The target is a ParE-like toxin domain-containing protein from Acidithiobacillus caldus.

Target sequence: MCILPHAALRKKAENALLGIIRDGQPYTAFSGKRMGYDRRIISVPIGRGWRLLLKEREDKSKVVLSLLSHESYNRARPR

Starting antibody Fv, numbered sequentially along each chain: VH: EVQLVESGGGLVQPGGSLRLSCAASGFNPNLSTVHWVRQAPGKGLEWVAATYVLFGFTTYADSVKGRFTISADTSKNTAYLQMNSLRAEDTAVYYCARSEGFFSLLILYWGQGTLVTVSS VL: DIQMTQSPSSLSASVGDRVTITCRASQSIDDYLAWYQQKPGKAPKLLIYSASTLQSGVPSRFSGSRSGTDFTLTISSLQPEDFATYYCQQYDDGVTFGQGTKVEIK

Folding the sequences together gives this model.
Amino acid sequence: MCILPHAALRKKAENALLGIIRDGQPYTAFSGKRMGYDRRIISVPIGRGWRLLLKEREDKSKVVLSLLSHESYNRARPR
Amino acid sequence: EVQLVESGGGLVQPGGSLRLSCAASGFNPNLSTVHWVRQAPGKGLEWVAATYVLFGFTTYADSVKGRFTISADTSKNTAYLQMNSLRAEDTAVYYCARSEGFFSLLILYWGQGTLVTVSS
Amino acid sequence: DIQMTQSPSSLSASVGDRVTITCRASQSIDDYLAWYQQKPGKAPKLLIYSASTLQSGVPSRFSGSRSGTDFTLTISSLQPEDFATYYCQQYDDGVTFGQGTKVEIK
């Protein structure tokens, strides 16, 4: 992990996380999408430069993987 | 009621190492950011490090980057600060502090502090 | 890196005085500014967050305001228990404290 976003983006990330994990809202309500390289991974855009990554477990619960800048997100994509 | 208790302070020689602990009670460890904040004798507050406990993301002040490591053990509800290559200017009272929320940096709770003295 | 310049570094005042303490941020931090009170031998205590929102249990004589990158803590009528050191803290990008303002009995 490289750089944390500033407070407004951190608040957006927290709102998305709570909406999805605690409140059961669909990740698409936050413009999230499943990743092609691993369909269990959901990427939620946070502003223009950040992604919140979630992993869907077998029981359909979701857990936080990371909050990454676009630069870090592109480096973390599989080979 | 939230309580934070630091321990592990003491006297250490320059170049030495020390590990601070912060035991917490009264809050959900996954819903907080942990900070270490230090205060040199007679001086102001200086932020040292933070970890976002839920996914272990860490940040450090430039003055300690590469020498200090913050970590947390949620099963013990305890945070740590591993301090290596200590210098005289690291002498301070070290406070454990916590924010509420997954990503918040607003400090709400403080421990009472533990003194670290780095001296020959 | 965001620097917080706090002034004055100390002041002397009497009970009943209006006290004003200022912090200036080196860049925009929106309203992500908190004020803390610290008494000798004690940990800091949160007074104000979001620049102007009073923390629960804090007396109404404390108030905070913002003009651009300038932030002000005001104590409208100083009480004996208000003699302490005050710090601002930005929490927009990382965490940075001002250097503190010691409020002493005149």
């Amino acid at each position: 992990m490289c750089i944390l976003p500033h407070a407004a983006l951190r608040k957006k990330a927290e709102n998305a996380l709570l909406g999805i994990i605690r409140d059961g809202q669909p990740y698409t309500a936050f413009s999230g999408k499943r990743m092609g390289y691993d369909r269990r991974i959901i990427s939620v855009p946070i502003g223009r430069g950040w992604r919140l990554l979630l992993k869907e477990r077998e029981d359909k619960s979701k857990v936080v993987l990371s909050l990454l800048s676009h630069e870090s997100y592109n480096r973390a994509r599989p080979r | 009621e939230v309580q934070l208790v630091e321990s592990g302070g003491g006297l250490v020689q320059p170049g030495g190492s020390l590990r601070l602990s912060c035991a917490a009670s009264g809050f959900n460890p996954n819903l907080s950011t942990v900070h270490w904040v230090r205060q040199a004798p007679g001086k102001g507050l200086e932020w040292v490090a933070a970890t976002y406990v839920l996914f272990g993301f860490t940040t450090y002040a430039d003055s300690v980057k590469g020498r200090f490591t913050i970590s947390a053990d949620t099963s013990k509800n305890t945070a740590y600060l591993q301090m290596n290559s200590l210098r005289a200017e690291d002498t301070a009272v070290y406070y454990c502090a916590r924010s509420e929320g997954f990503f918040s940096l607003l400090i709400l709770y403080w421990g009472q502090g533990t003194l670290v003295t780095v001296s020959s | 890196d965001i620097q917080m310049t706090q002034s004055p570094s100390s002041l002397s005042a009497s009970v009943g005085d209006r006290v004003t303490i200022t912090c200036r941020a080196s860049q925009s931090i929106d309203d992500y500014l908190a004020w803390y009170q610290q008494k000798p031998g004690k940990a800091p205590k949160l007074l104000i967050y979001s620049a102007s929102t009073l923390q629960s249990g804090v007396p109404s004589r404390f108030s905070g305001s913002r003009s651009g990158t300038d932030f002000t803590l005001t104590i409208s009528s100083l009480q004996p228990e208000d003699f302490a050191t005050y710090y601002c803290q930005q929490y927009d990008d990382g965490v940075t404290f001002g250097q503190g303002t010691k409020v002493e009995i005149k």

All structures and changes in binding here are computed predictions, not measurements.

## Candidate 1

Q: Light Asp92, in CDR-L3, hydrogen-bonds through its backbone to target Ala7 and Arg10, and through its side chain to Ala7's backbone. Does light D92S make the predicted association less stable?

A: Yes, much less. Serine's contacts are uncertain, but it may be too short to replace aspartate's side-chain bond. The starting design remains the incumbent, the best so far, on which each candidate is built and against which it is judged.

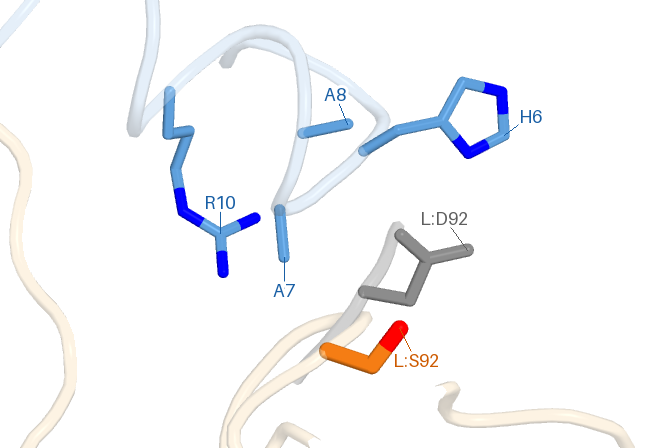
Light D92S, with the old side chain gray, the new one orange, and target His6, Ala7, Ala8 and Arg10 blue. Throughout, dashed lines are the polar contacts of just the one model drawn; a bond that most other predictions lack is treated as absent in the text.

## Candidate 2

Q: Light Asp93 and Gly94 have no consistent target contact. Is light D93A + G94Y predicted to be the better binder?

A: No, it is predicted worse, and the incumbent stays. The variant cannot be placed reliably, and the contacts don't explain the loss.

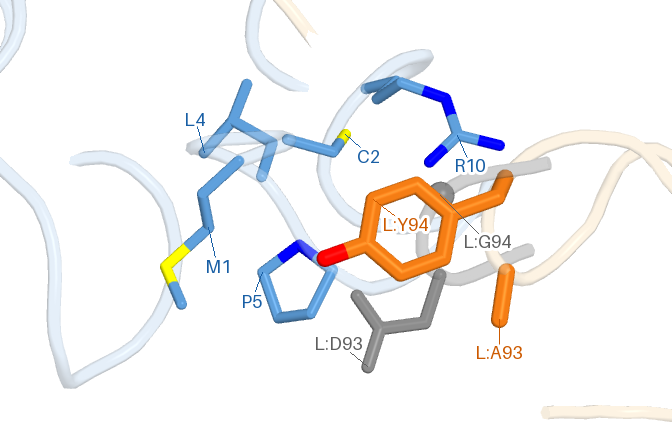
Light D93A + G94Y with target Cys2, Leu4 and Pro5.

## Candidate 3

Q: Heavy Phe55, in CDR-H2, rests against target Val64 and Leu67, while heavy Ser104, in CDR-H3, has no regular partner. Is predicted binding gained or reduced with heavy F55W + S104T?

A: Greatly reduced, so both mutations are dropped. No dependable structure emerges. Tryptophan may be too bulky for this hydrophobic patch, though threonine could also contribute.

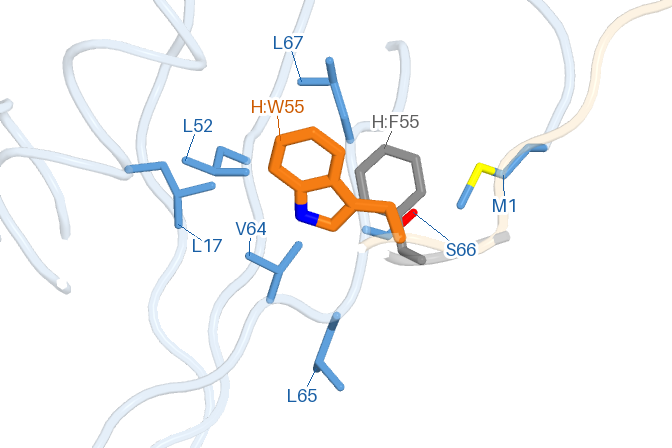
Heavy F55W, overlaid on the incumbent's pose, with target Val64 and Leu67.

## Candidate 4

Q: Heavy Phe103, in CDR-H3, nestles among target Arg10, Ala13, Glu14 and Leu67, its backbone hydrogen-bonding to Arg10 and Glu14. Could you help me understand how heavy F103I affects recognition?

A: Predicted recognition suffers badly, and phenylalanine stays. The new contacts are unclear, but isoleucine is also hydrophobic, suggesting that the flat ring's shape and reach matter.

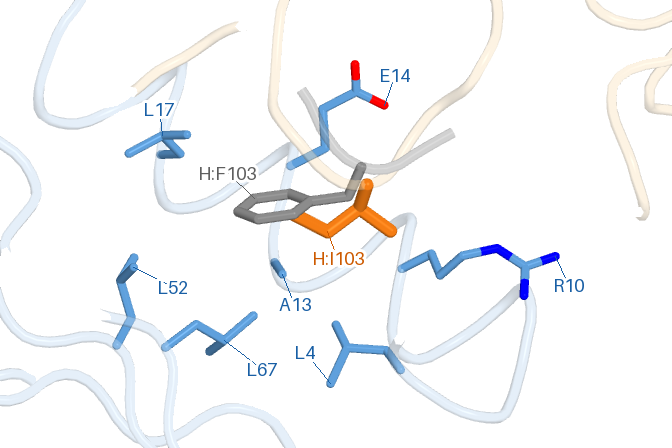
Heavy F103I with target Arg10, Ala13, Glu14 and Leu67.

## Candidate 5

Q: Heavy Phe55 touches target Val64 and Leu67, while heavy Thr59 makes no lasting contact. Does heavy F55N + T59V make the modelled association less stable?

A: Yes, and the incumbent holds. The variant's placement is uncertain. Small, polar asparagine probably covers those hydrophobic residues poorly, but its effect cannot be separated from valine's.

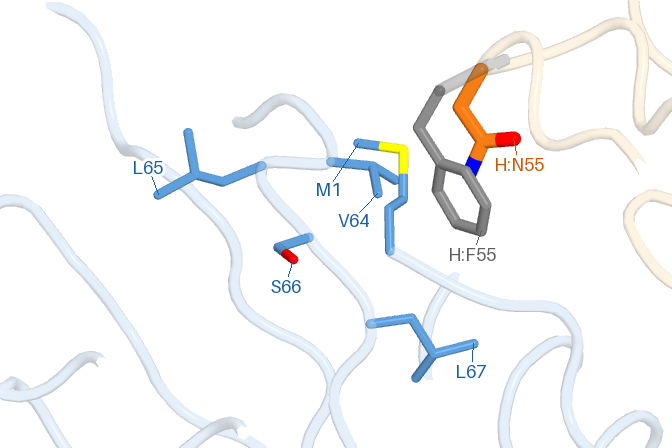
Heavy F55N with target Val64, Ser66 and Leu67.

## Candidate 6

Q: Heavy Gly101 grazes target Glu14, and heavy Phe103 lies against target Arg10, Ala13, Glu14 and Leu67. Is heavy G101D + F103L predicted to bind better?

A: No, far worse, so neither mutation is kept. Without a trustworthy structure, both the missing ring and repulsion between aspartate and target Glu14 remain plausible causes.

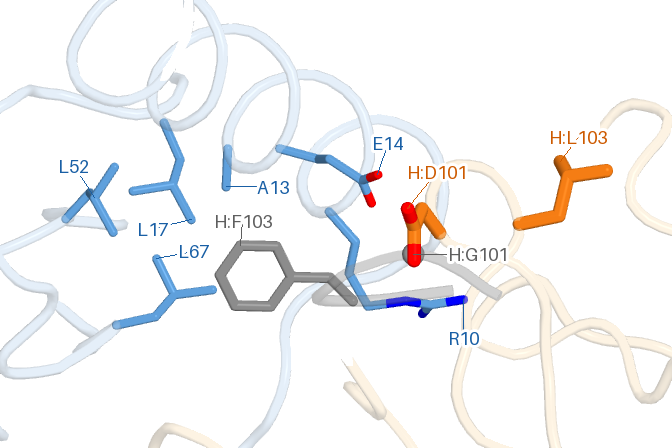
Heavy G101D + F103L, overlaid on the incumbent's pose, with target Arg10, Glu14 and Leu67.

## Candidate 7

Q: In CDR-H2, heavy Tyr52 brushes target Arg10, and heavy Phe55 covers target Val64 and Leu67. Is computed binding gained or reduced with heavy Y52T + F55N?

A: Reduced, leaving the incumbent in place. The new arrangement is unresolved, but removing two aromatic rings probably sacrifices packing surface.

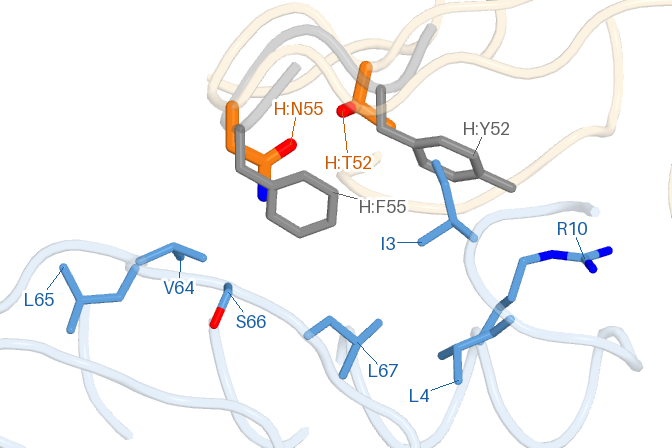
Heavy Y52T + F55N with target Arg10, Val64 and Leu67.

## Candidate 8

Q: Heavy Tyr52 still skims target Arg10, and heavy Phe55 meets target Val64 and Leu67. What does heavy Y52R + F55L do to recognition?

A: Predicted recognition suffers greatly, and the pair is discarded. No reliable geometry shows why. Arginine might repel target Arg10, or leucine might fill the hydrophobic patch less completely.

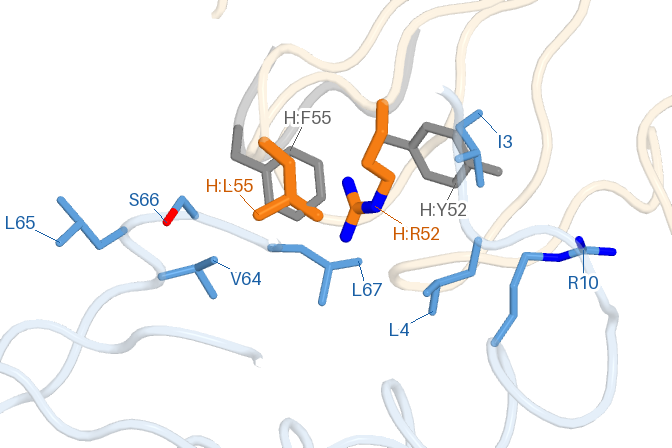
Heavy Y52R + F55L with target Arg10, Val64 and Leu67.

## Candidate 9

Q: Heavy Leu105, in CDR-H3, leans on target Arg10. Does heavy L105E make the predicted association less stable?

A: Yes, so leucine stays. Glutamate's contacts cannot be assigned. Opposite charges do not guarantee a useful salt bridge, and nonpolar packing along the arginine may be worth more here.

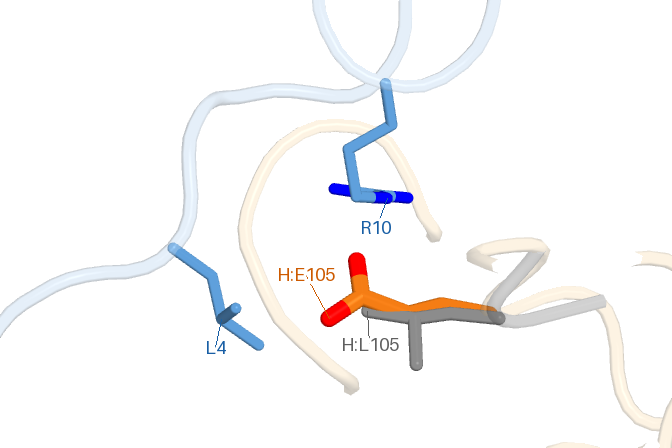
Heavy L105E, overlaid on the incumbent's pose, with target Leu4 and Arg10.

## Candidate 10

Q: Heavy Phe57, in CDR-H2, lies across target Met1, Cys2 and Ile3, while heavy Thr58 has no stable contact. Is heavy F57N + T58S predicted to be the better binder?

A: Yes, far better, and it becomes the incumbent. Heavy Asn57 hydrogen-bonds to the backbones of target Cys2 and Leu67 and packs against Leu67. Heavy Ser58 lightly touches the target's first three residues.

Elsewhere, heavy Tyr52 gains a hydrogen bond to target Leu4's backbone and contact with target Leu67, and heavy Leu105 reaches target Ile3. A compact amide may satisfy exposed backbone groups and let the loop settle closer, although neither mutation is tested alone.

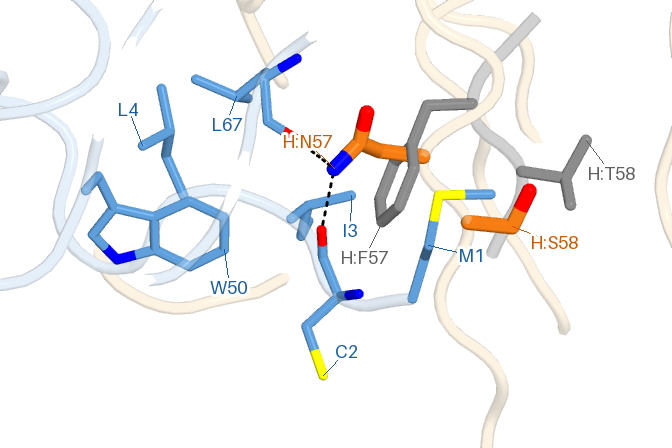
Heavy F57N + T58S with target Met1, Cys2, Ile3 and Leu67.

## Candidate 11

Q: Heavy Leu31, in CDR-H1, has no persistent target contact. Is predicted binding gained or reduced with heavy L31Y?

A: Gained, and the mutation joins the incumbent. Heavy Tyr31 hydrogen-bonds to Glu14 on the target's helix. Its longer reach and hydroxyl probably account for the gain, as leucine's side chain cannot form this bond.

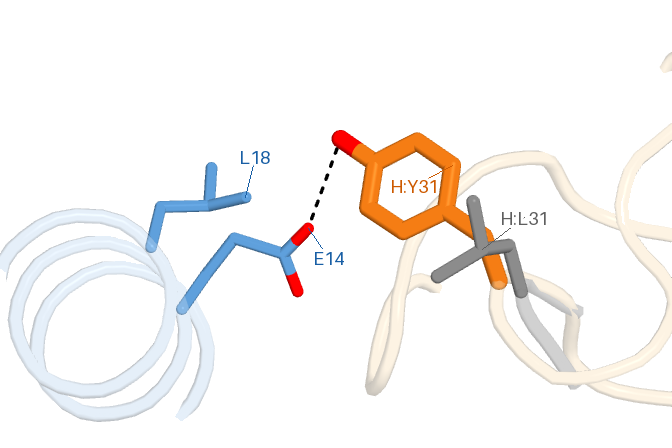
Heavy L31Y with target Glu14 and Leu18.

## Candidate 12

Q: Heavy Phe103 now contacts target Leu4, Arg10, Ala13, Glu14, Leu17 and Leu67, and light Asp92 hydrogen-bonds to target Ala7 and Arg10. Could you explain how heavy F103W + light D92L affects recognition?

A: Modelled recognition suffers severely, so the incumbent stands. The bound arrangement is doubtful. Tryptophan may overfill a snug site, while leucine cannot make aspartate's side-chain hydrogen bond.

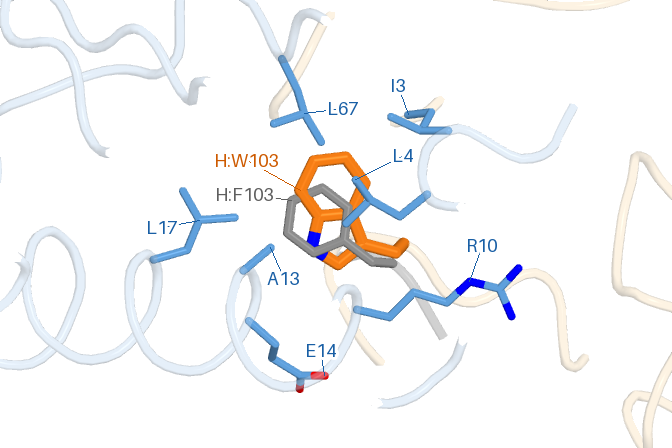
Heavy F103W with target Leu4, Arg10, Glu14 and Leu67.

## Candidate 13

Q: Heavy Thr59 now touches target Ile3, and heavy Phe103 sits between the target's helix, Leu4 and Leu67. Does heavy T59V + F103N make the predicted association less stable?

A: Yes, much less, and neither mutation survives. The contacts are unsettled, but asparagine probably leaves a largely nonpolar site underfilled. Valine's share is unknown.

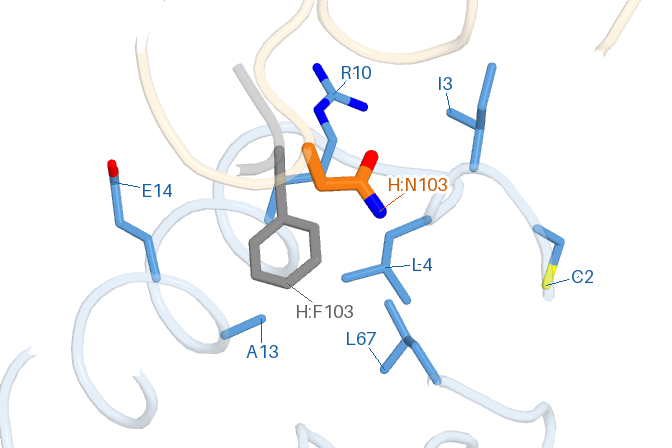
Heavy F103N with target Leu4, Ala13, Glu14 and Leu67.

## Candidate 14

Q: Light Asp92 hydrogen-bonds to target Ala7 and Arg10, and light Asp93 now rests on target Pro5. Is expected binding gained or reduced with light D92V + D93L?

A: Sharply reduced, so both aspartates stay. No convincing complex is modelled. Losing the side-chain bond to target Ala7 could contribute, as could removing negative charge near target Arg10.

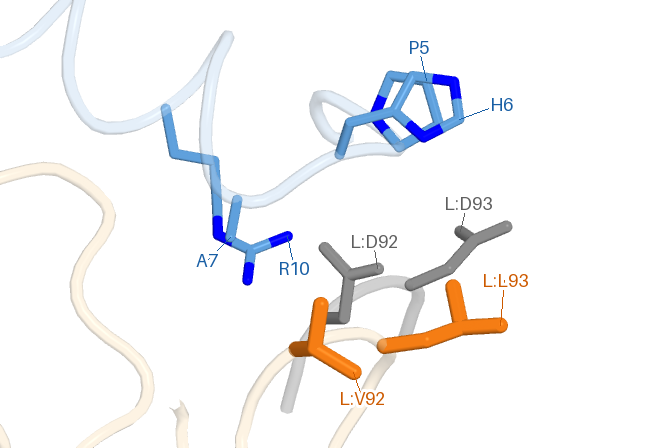
Light D92V + D93L with target Pro5, His6, Ala7 and Arg10.

## Candidate 15

Q: Neither heavy Ser104 nor light Gly94 consistently touches the target. Is heavy S104R + light G94Y predicted to bind better?

A: Yes, and both mutations enter the incumbent. Heavy Arg104 packs against target Glu14 and forms a salt bridge with it. Light Tyr94 covers target Cys2, Ile3 and Pro5, adding a backbone-to-backbone hydrogen bond with Pro5. Heavy Asn57 also gains contact with target Met1 and Ile3, and heavy Ser58 pairs its backbone with that of target Met1.

Either charge pairing or aromatic packing could drive the gain. Light G94Y also appears in candidate 2, so that loss may reflect light D93A or the earlier surroundings.

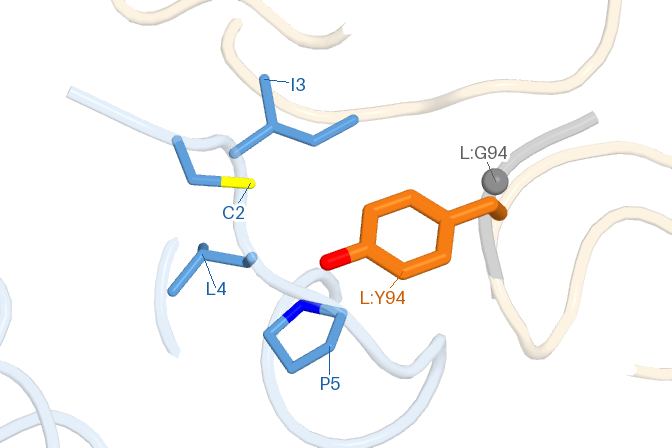
Light G94Y with target Cys2, Ile3, Leu4 and Pro5.

## Candidate 16

Q: Heavy Tyr52 presses against target Ile3 and Leu67 and hydrogen-bonds to target Leu4's backbone. Could you help me understand the effect of heavy Y52V on recognition?

A: Predicted recognition suffers greatly, and tyrosine stays. Valine keeps only the contact with target Ile3. Heavy Asn57 loses its hold on target Leu67, and heavy Phe103 loses target Leu4.

New contacts elsewhere, including a hydrogen bond from heavy Thr59 to target Ile3's backbone, do not compensate. Tyrosine's ring and hydroxyl seem both to grip the target and to support neighbouring contacts.

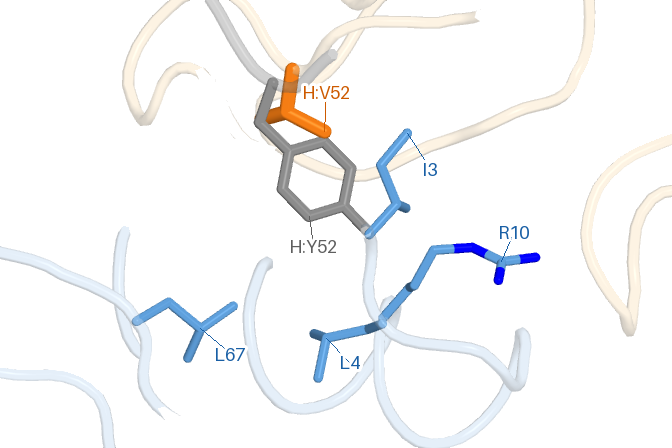
Heavy Y52V with target Ile3, Leu4, Arg10 and Leu67.

## Candidate 17

Q: Heavy Tyr52 engages target Ile3, Leu4 and Leu67, and heavy Leu105 touches target Ile3 and Arg10. Does heavy Y52W + L105Y make the computed association less stable?

A: Yes, far less, and the incumbent is unchanged. The new contacts cannot be trusted. Two larger side chains may crowd target Ile3, and tryptophan lacks the hydroxyl that bonds to target Leu4.

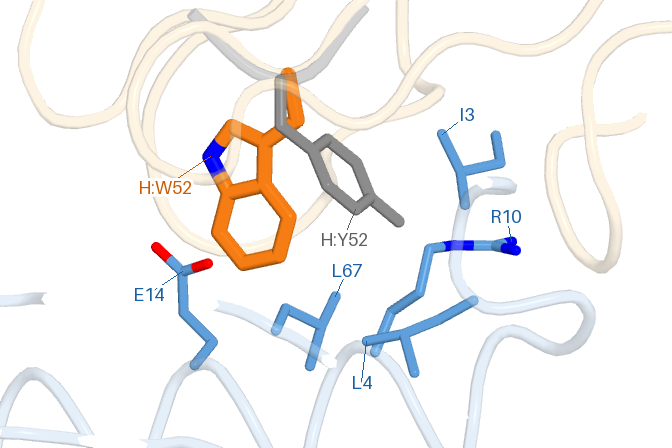
Heavy Y52W, overlaid on the incumbent's pose, with target Ile3, Leu4 and Leu67.

## What the predictions favor

The best design is candidate 15, carrying heavy L31Y + F57N + T58S + S104R and light G94Y. It is predicted to bind far better than the starting antibody, and its interface is modelled with confidence.

Final sequence: VH: EVQLVESGGGLVQPGGSLRLSCAASGFNPNYSTVHWVRQAPGKGLEWVAATYVLFGNSTYADSVKGRFTISADTSKNTAYLQMNSLRAEDTAVYYCARSEGFFRLLILYWGQGTLVTVSS VL: DIQMTQSPSSLSASVGDRVTITCRASQSIDDYLAWYQQKPGKAPKLLIYSASTLQSGVPSRFSGSRSGTDFTLTISSLQPEDFATYYCQQYDDYVTFGQGTKVEIK

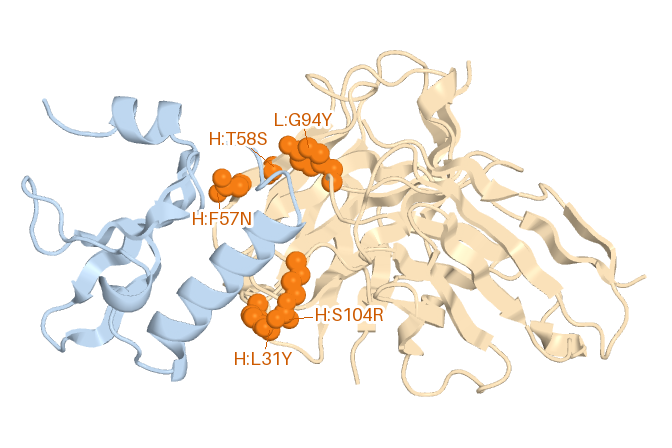
The final complex, with the target pale blue, the binder pale orange and the side chains that differ from the start as orange spheres.

The predictions favor an aromatic core around target Leu67. Single mutations support phenylalanine at heavy 103, against the target's helix, and tyrosine at heavy 52, bonded to target Leu4. Phenylalanine also appears preferred at heavy 55, over target Leu17, Leu52, Val64 and Leu67, though all its replacements come with a second mutation.

Around that core, they favor short polar side chains that bond to the target's backbone: aspartate at light 92, and asparagine at heavy 57 together with serine at heavy 58. Target Glu14 suits long hydrogen-bond donors such as heavy Tyr31 and Arg104, the latter supported only jointly with light Tyr94, whose ring covers the target's N-terminal loop.

They argue against resizing the core rings or replacing them with aliphatic or polar side chains, giving up light Asp92, or trading nonpolar heavy Leu105 for glutamate simply because target Arg10 is nearby.